# Nanobody designs against a Bacillales GntR family transcriptional regulator

The target was a GntR family transcriptional regulator from Bacillales.

Target sequence: MIKRVQFDNRNLYERVYIYLRDKIVLNQLPPGSRINYEELIEELGVSKTPLRDAINRLQQEGLIEVKPRSGTFVSIPKVKDIIEIYDVRKALESQAVQLASQRIPKIELESLLREAEHAEAEIKNGNVESFFQADRRLHRTIIQYSDNRRLITFMNTLELQIKWFGIIIAKNSDRPLQANDMHKRFLIAMYNSKIDEAKKLMEEHIEEIKLYTVADYS

Starting nanobody, numbered sequentially along the chain: QVQLQESGGGLVQPGGSLRLSCAASGFTINTYVMGWFRQAPGKEREFVAASLSLVGKTNYADSVKGRFTISTDNAKNTVYLQMNSLNSGDTAVYYCAANEYVRIELLRRGELVYWGQGTQVTVSS

The predicted pose of the binder on its target:
Amino acid sequence: MIKRVQFDNRNLYERVYIYLRDKIVLNQLPPGSRINYEELIEELGVSKTPLRDAINRLQQEGLIEVKPRSGTFVSIPKVKDIIEIYDVRKALESQAVQLASQRIPKIELESLLREAEHAEAEIKNGNVESFFQADRRLHRTIIQYSDNRRLITFMNTLELQIKWFGIIIAKNSDRPLQANDMHKRFLIAMYNSKIDEAKKLMEEHIEEIKLYTVADYS
Amino acid sequence: QVQLQESGGGLVQPGGSLRLSCAASGFTINTYVMGWFRQAPGKEREFVAASLSLVGKTNYADSVKGRFTISTDNAKNTVYLQMNSLNSGDTAVYYCAANEYVRIELLRRGELVYWGQGTQVTVSS
Repeated sequence: MIKRVQFDNRNLYERVYIYLRDKIVLNQLPPGSRINYEELIEELGVSKTPLRDAINRLQQEGLIEVKPRSGTFVSIPKVKDIIEIYDVRKALESQAVQLASQRIPKIELESLLREAEHAEAEIKNGNVESFFQADRRLHRTIIQYSDNRRLITFMNTLELQIKWFGIIIAKNSDRPLQANDMHKRFLIAMYNSKIDEAKKLMEEHIEEIKLYTVADYS
Repeated sequence: QVQLQESGGGLVQPGGSLRLSCAASGFTINTYVMGWFRQAPGKEREFVAASLSLVGKTNYADSVKGRFTISTDNAKNTVYLQMNSLNSGDTAVYYCAANEYVRIELLRRGELVYWGQGTQVTVSS
């Protein structure tokens, strides 16, 4: 007996999962925050089952930790996990710059640079949202233009963690401005066919973000 | 296997100085929050100092600020506690502590911490 009630339950689980995931990844539920099941059940109008299933998935993804007798909490990253993710990111994105330099059209580089210039203006006006969108598109575009299926796949597996870590930078207005300056610099290097310089700037950019992430989470 | 081995404890006169060492094995100290605690006779173990060396962050208990310095030598995988201007209130067993989580506050509260065996520091005239 396949009914709309059964289909609605599956959609409910997915909507609860996305709601919680986005709250965590966007730092609206900070690391170490307690997850209150009863408040969520009442707020979202859901039963215990779809909420528990969503939390189990988030636990498997490393965003939530269930501590017996203590409660359910948004995870606190380990120092080593942050280091390892950014070390892999640095190696793969540096190679992506090398590969993409042969394929990325100059008009696409110009588009990315315009977005970075817009983001700079918005940061100076106290708005960091344009920076996050420009940052995500810039890195994703370079990765896609690498045209290396294995590199793209590996970067996709890190995407959720990288997004989660990246939102922390927004707490300090100087950090988005510094990161955006690095974006402009390596885009200009790519545009001018200074590929070794562009790779080095990308590596420096990722290393800076790693250190800022560890500092801001600590 | 995380292992912490303290050394450098001993007897020292008031106003003196002492440097404690903690050699770590089974992990790299710049991937952990490293720290020191102490436990005086009849008292609870209390936080002394913490360091996240990767980003140069340090944190001290108020009672030791300006007198104690935590530092690291990553090449030796060793954390130090330089203790100056010692007084009788500093007499305690000192424990090296390590926490793999990024939040220094977890170490401060003694949560999810790996402990060394401790080294005795005695300040007496």

All structures and effects on binding described here were computed predictions, plausible but unmeasured.

## L54M, V102N and L106G

With L54M, V102N and L106G, the nanobody was predicted to bind far more weakly than the starting design, which remained the incumbent. Its Val102 had sat among target Pro77, Val79, Ile82, Val214, Tyr217 and Ser218, a largely nonpolar setting that probably suited asparagine poorly. However, Leu54 and Leu106 had also made hydrophobic contacts, and no reliable pose emerged to help assign blame.

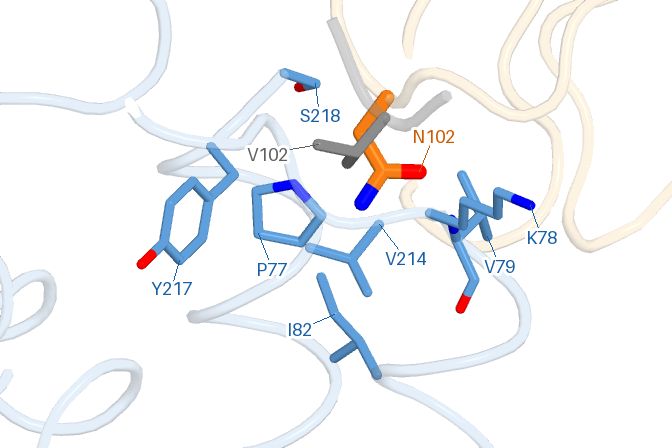
V102N laid onto the earlier pose near target Val79, Ile82 and Val214, with the old side chain gray, the new one orange and target residues blue. Only one of the repeated predictions is pictured each time, with dashes for its possible hydrogen bonds; a bond that most other predictions lack is treated as absent in the text.

## E100D and Y101W

The modelled interface deteriorated sharply with E100D and Y101W. Binder Glu100 had formed a salt bridge with target Lys78 and a backbone hydrogen bond with Val79, while Tyr101 lay against target Ile76 and Lys78. Aspartate may have kept the charge without the necessary reach, but the design could not be placed with confidence.

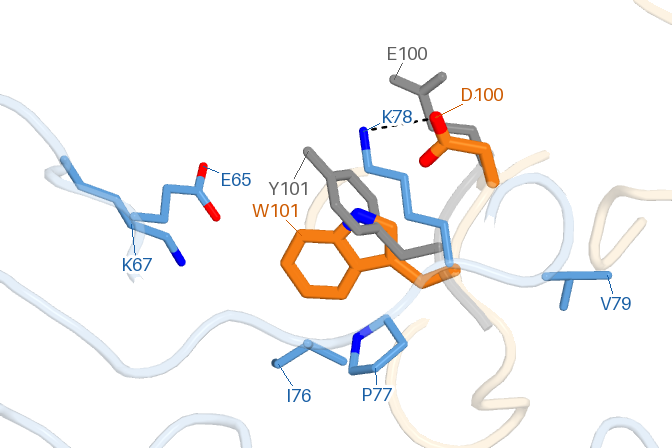
E100D and Y101W beside target Ile76, Lys78 and Val79.

## V55W and Y101Q

Combining V55W with Y101Q made the modelled interaction much weaker, leaving no dependable pose. Binder Val55 had rested on a target helix at Leu211, Val214 and Ala215, where tryptophan may have been too bulky. Glutamine also removed the aromatic ring that had covered target Ile76 and Lys78.

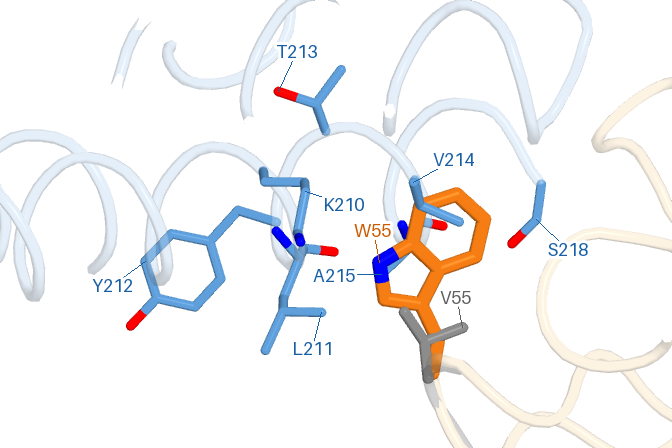
V55W superimposed on the earlier pose, near target Leu211, Val214 and Ala215.

## K57R, E100R and V102L

The design carrying K57R, E100R and V102L was predicted to bind far worse, and its placement was uncertain. Binder Lys57 had hydrogen-bonded to target Ser218 and the backbone of Ala215. Reversing the charge of Glu100 plausibly turned attraction to target Lys78 into repulsion, though the larger side chains at 57 and 102 could also have contributed.

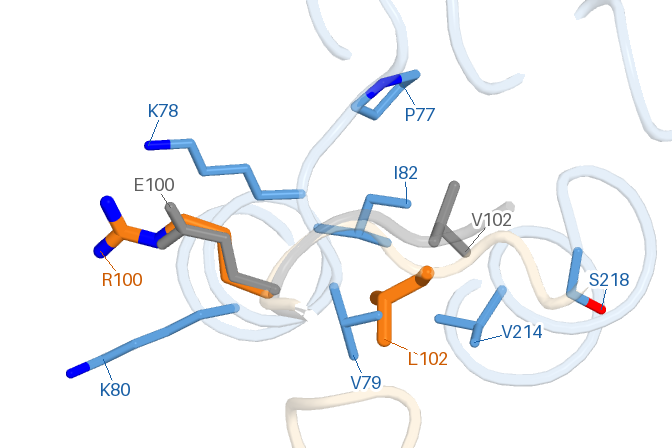
V102L and E100R laid onto the earlier pose, with target Lys78, Val79 and Val214.

## T31D, V55T and L106F

T31D, V55T and L106F together greatly weakened the modelled interaction. Binder Thr31 had touched target Lys80 and Ile83, and Leu106 had touched target Ile76. Added charge at 31, a hydroxyl at the nonpolar contact of 55 or extra bulk at 106 might each have hurt. No trustworthy pose was available to distinguish them.

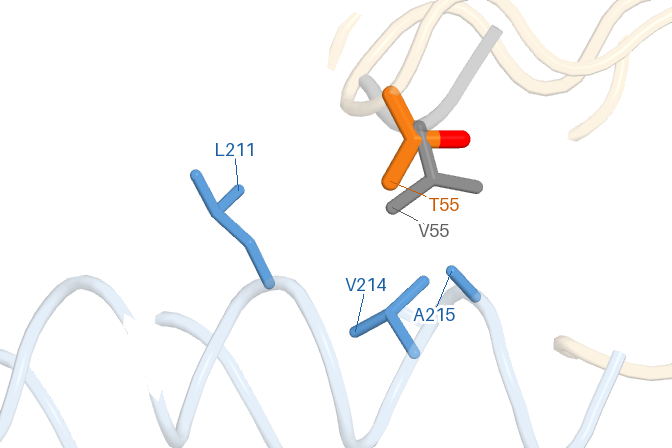
V55T beside target Leu211, Val214 and Ala215.

## V102W

On its own, V102W gave a design predicted to bind far more weakly. Binder Val102 had hydrogen-bonded through its backbone to target Pro77 while nestling between that loop and the helices bearing Ile82 and Val214. Tryptophan yielded no convincing pose, suggesting that this hydrophobic pocket had too little room for an indole ring.

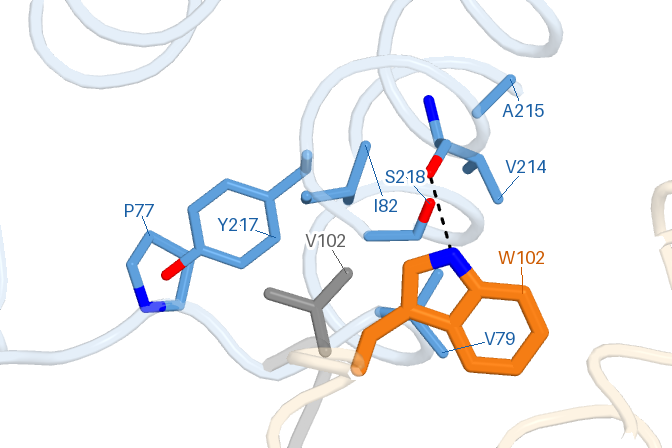
V102W among target Pro77, Val79, Ile82, Val214 and Tyr217.

## R103V

With R103V, the nanobody was predicted to bind more tightly, and this design became the incumbent. Binder Arg103 had hydrogen-bonded to the backbone of target Pro31 and leaned on Ile76, whereas valine only grazed target Ile76, Tyr217 and Ser218. The contacts did not explain the gain. Possibly, confining a long, charged side chain had cost more than its hydrogen bond returned.

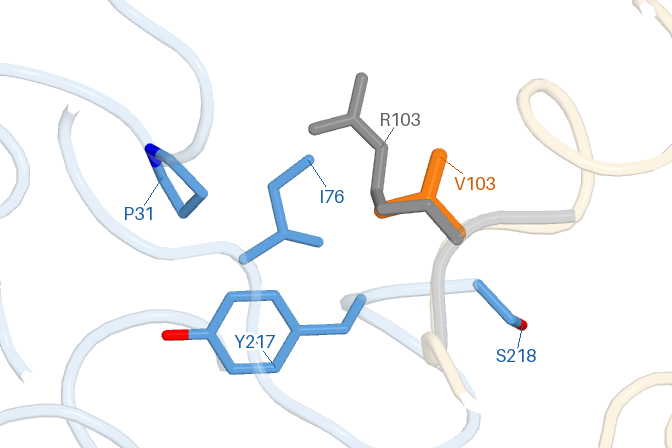
R103V with target Pro31, Ile76, Tyr217 and Ser218.

## V33I and L112E

The modelled interface improved with V33I and L112E, and both were carried forward. Binder Leu112 had made no lasting target contact, but Glu112 formed a salt bridge with Lys67 on a target strand. Position 33 had no consistent contact before or after, and binder Ile104 lost its packing against target Ser218. The new charge pair was the likelier cause, although it was never tested alone.

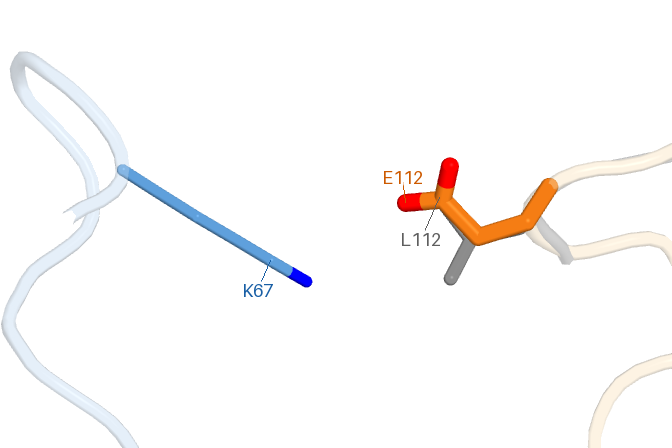
L112E beside target Lys67.

## L54Y and R109K

Adding L54Y and R109K produced a design predicted to bind worse than the incumbent. Binder Leu54 had contacted target Ile83, Leu211 and Val214. Tyrosine exchanged Val214 for packing and a hydrogen bond with target Lys210, while neither residue at binder position 109 steadily engaged the target. These contacts left the cause of the loss unclear.

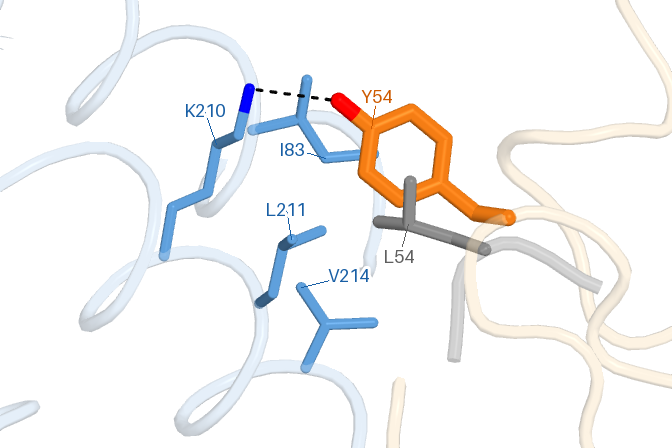
L54Y among target Ile83, Lys210, Leu211 and Val214.

## Y101W and I104V

The modelled interaction got weaker with Y101W and I104V. Binder Trp101 met target Ile76 and Lys78 as tyrosine had, and Val104, like isoleucine, only brushed target Ser218. The unchanged partners offered no explanation, but the larger ring had evidently found no new ones.

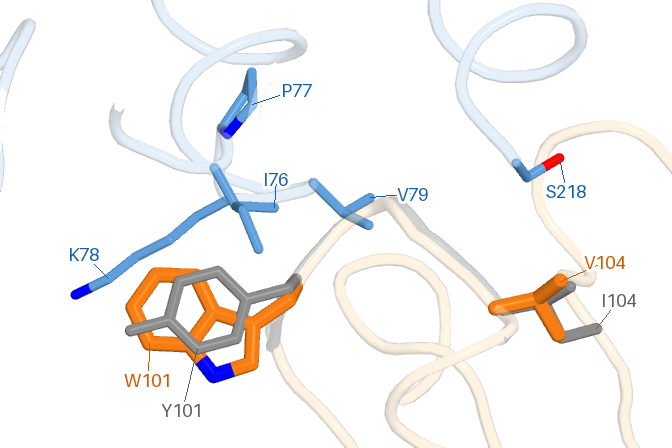
Y101W and I104V with target Ile76, Lys78 and Ser218.

## L54Y, N99S and L107F

The design with L54Y, N99S and L107F was predicted to bind better and became the incumbent. Binder Tyr54 again lay against target Ile83, Lys210 and Leu211 and hydrogen-bonded to Lys210. Positions 99 and 107 made no stable target contact before or after.

Elsewhere, binder Ile104 gained a backbone hydrogen bond with target Tyr217 and regained packing against Ser218, while binder Thr31 and Val103 lost contact with target Lys80 and Ile76, respectively. The edits at 99 and 107 may have reshaped CDR3, but no single edit could be credited.

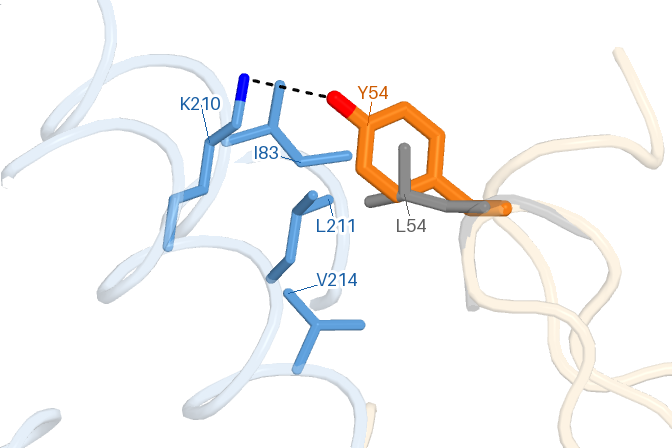
L54Y near target Ile83, Lys210, Leu211 and Val214.

## R109K

R109K alone made the modelled interface deteriorate. Neither arginine nor lysine held a target contact there, yet binder Lys57 lost its packing against target Ser218. Arg109 may have supported the nanobody's conformation. The result also suggested that R109K could account for the earlier loss when it accompanied L54Y.

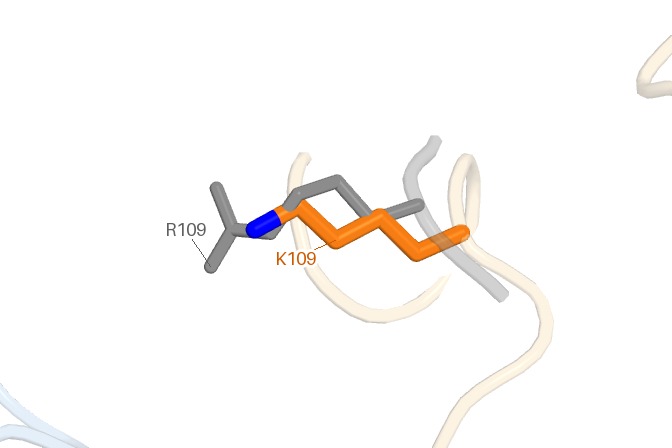
R109K, with no target residue near enough to be drawn.

## V55I, V102L and V103G

After V55I, V102L and V103G, the nanobody was predicted to bind more weakly. Binder Ile55 lost target Leu211, and Leu102 kept the backbone bond to target Pro77 but lost Val79 and Tyr217. Binder Gly103 gave up valine's contact with target Tyr217, and Lys57 let go of target Ser218. The larger side chains at 55 and 102 seemed to fit less well, and glycine may have loosened the loop.

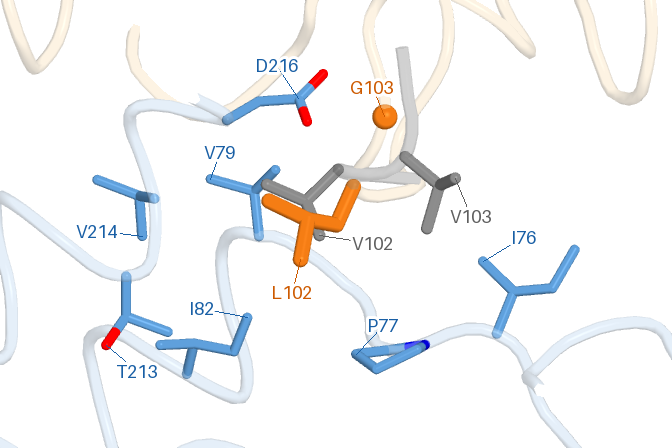
V102L and V103G with target Pro77, Val79, Ile82, Val214 and Asp216.

## Y101F and I104H

Pairing Y101F with I104H weakened the modelled interaction. Binder Phe101 retained target Ile76 and Lys78, and Val103 picked up target Ile76. Binder His104 still touched target Ser218 but lacked the backbone hydrogen bond to Tyr217. Branched isoleucine may have positioned that backbone better, although the missing tyrosine hydroxyl could also have mattered.

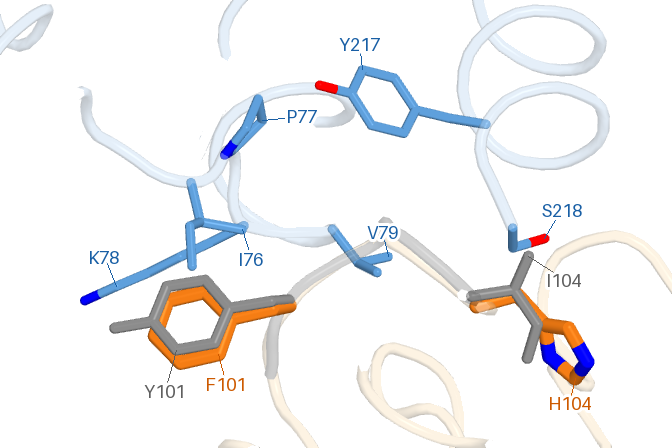
Y101F and I104H near target Ile76, Lys78, Tyr217 and Ser218.

## Y101F and I104R

The design with Y101F and I104R was predicted to bind worse than the incumbent. Binder Phe101 kept its partners, and Arg104 touched target Ser218 without the backbone bond to Tyr217. Binder Val102 lost target Val214, while Lys57 gained packing against target Ala215. Because this design and the previous one shared Y101F, neither isolated the effect of position 104.

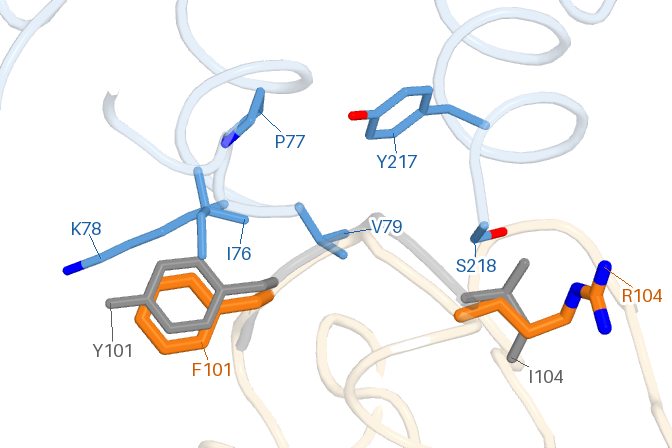
Y101F and I104R near target Ile76, Lys78, Tyr217 and Ser218.

## V55L and K57G

The modelled interface deteriorated greatly with V55L and K57G. Binder Lys57 had hydrogen-bonded to the backbones of target Ala215 and Ser218, whereas glycine scarcely reached Ala215. Binder Leu55 held only target Val214, and binder Thr31 and Tyr54 lost target Ile83 and Leu211, respectively. Together, the edits appeared to loosen CDR2 from the target's C-terminal helix.

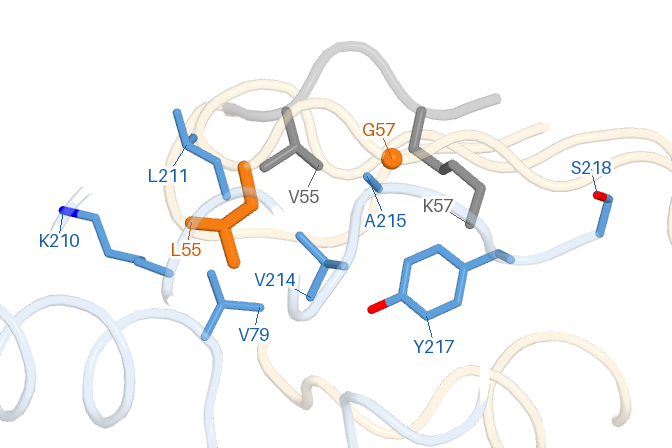
V55L and K57G with target Leu211, Val214, Ala215 and Ser218.

## Y54R and I104V

Y54R and I104V left the nanobody predicted to bind far more weakly, with no well-defined pose. Arginine would have put a positive charge near target Lys210 and the nonpolar Ile83 and Leu211, all former partners of binder Tyr54. That was a plausible cause, but I104V had also appeared in an earlier weaker design and might have disturbed the backbone bond to target Tyr217.

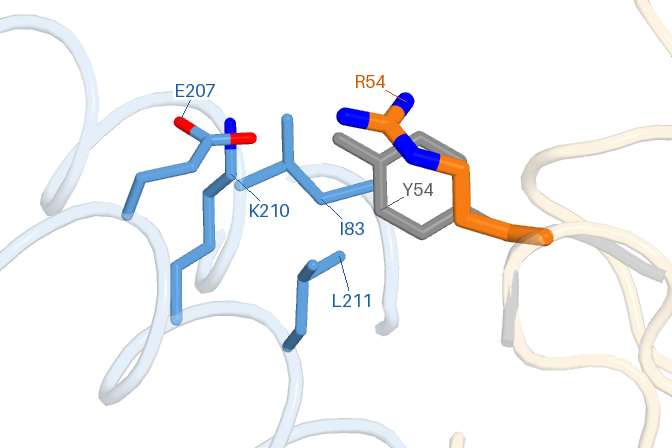
Y54R among target Ile83, Glu207, Lys210 and Leu211.

## The resulting design and what the predictions favored

The best design carried V33I, L54Y, N99S, R103V, L107F and L112E. It was predicted to bind far better than the start, with moderate confidence in its modelled interface.

Final sequence: QVQLQESGGGLVQPGGSLRLSCAASGFTINTYIMGWFRQAPGKEREFVAASLSYVGKTNYADSVKGRFTISTDNAKNTVYLQMNSLNSGDTAVYYCAASEYVVIELFRRGEEVYWGQGTQVTVSS

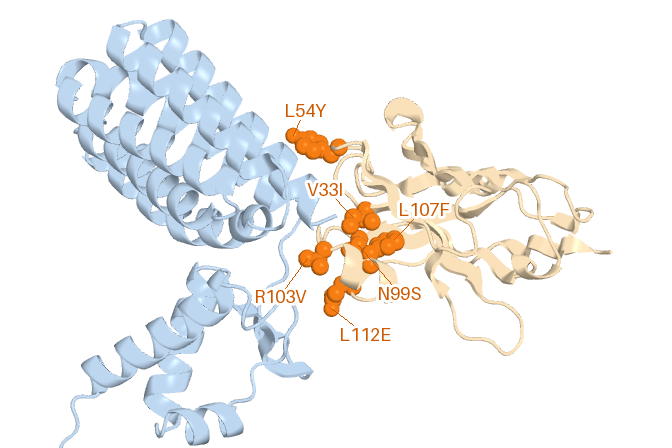
The whole final complex, with the target pale blue, the binder pale orange and side chains differing from the start as orange spheres.

The predictions favored a compact hydrophobic side chain at binder position 102, where valine fitted among target Pro77, Val79, Ile82, Val214 and Tyr217. Backbone hydrogen bonds from binder Glu100, Val102 and Ile104 secured CDR3, while Tyr101 and Leu106 covered target Ile76. Glutamates at binder positions 100 and 112 complemented target Lys78 and Lys67, and valine was preferred to arginine at 103.

Along the target's C-terminal helix and tail, the favored binder offered tyrosine at 54 for packing and hydrogen bonding, a small nonpolar valine at 55, and lysine at 57 to reach the backbone.

The clearest edits to avoid were V102W and R109K, each predicted to weaken binding alone. Designs that replaced Val55, Lys57, Glu100, Tyr101, Ile104 or Leu106, or put arginine at 54, were also disfavored, though that evidence came only from combined edits.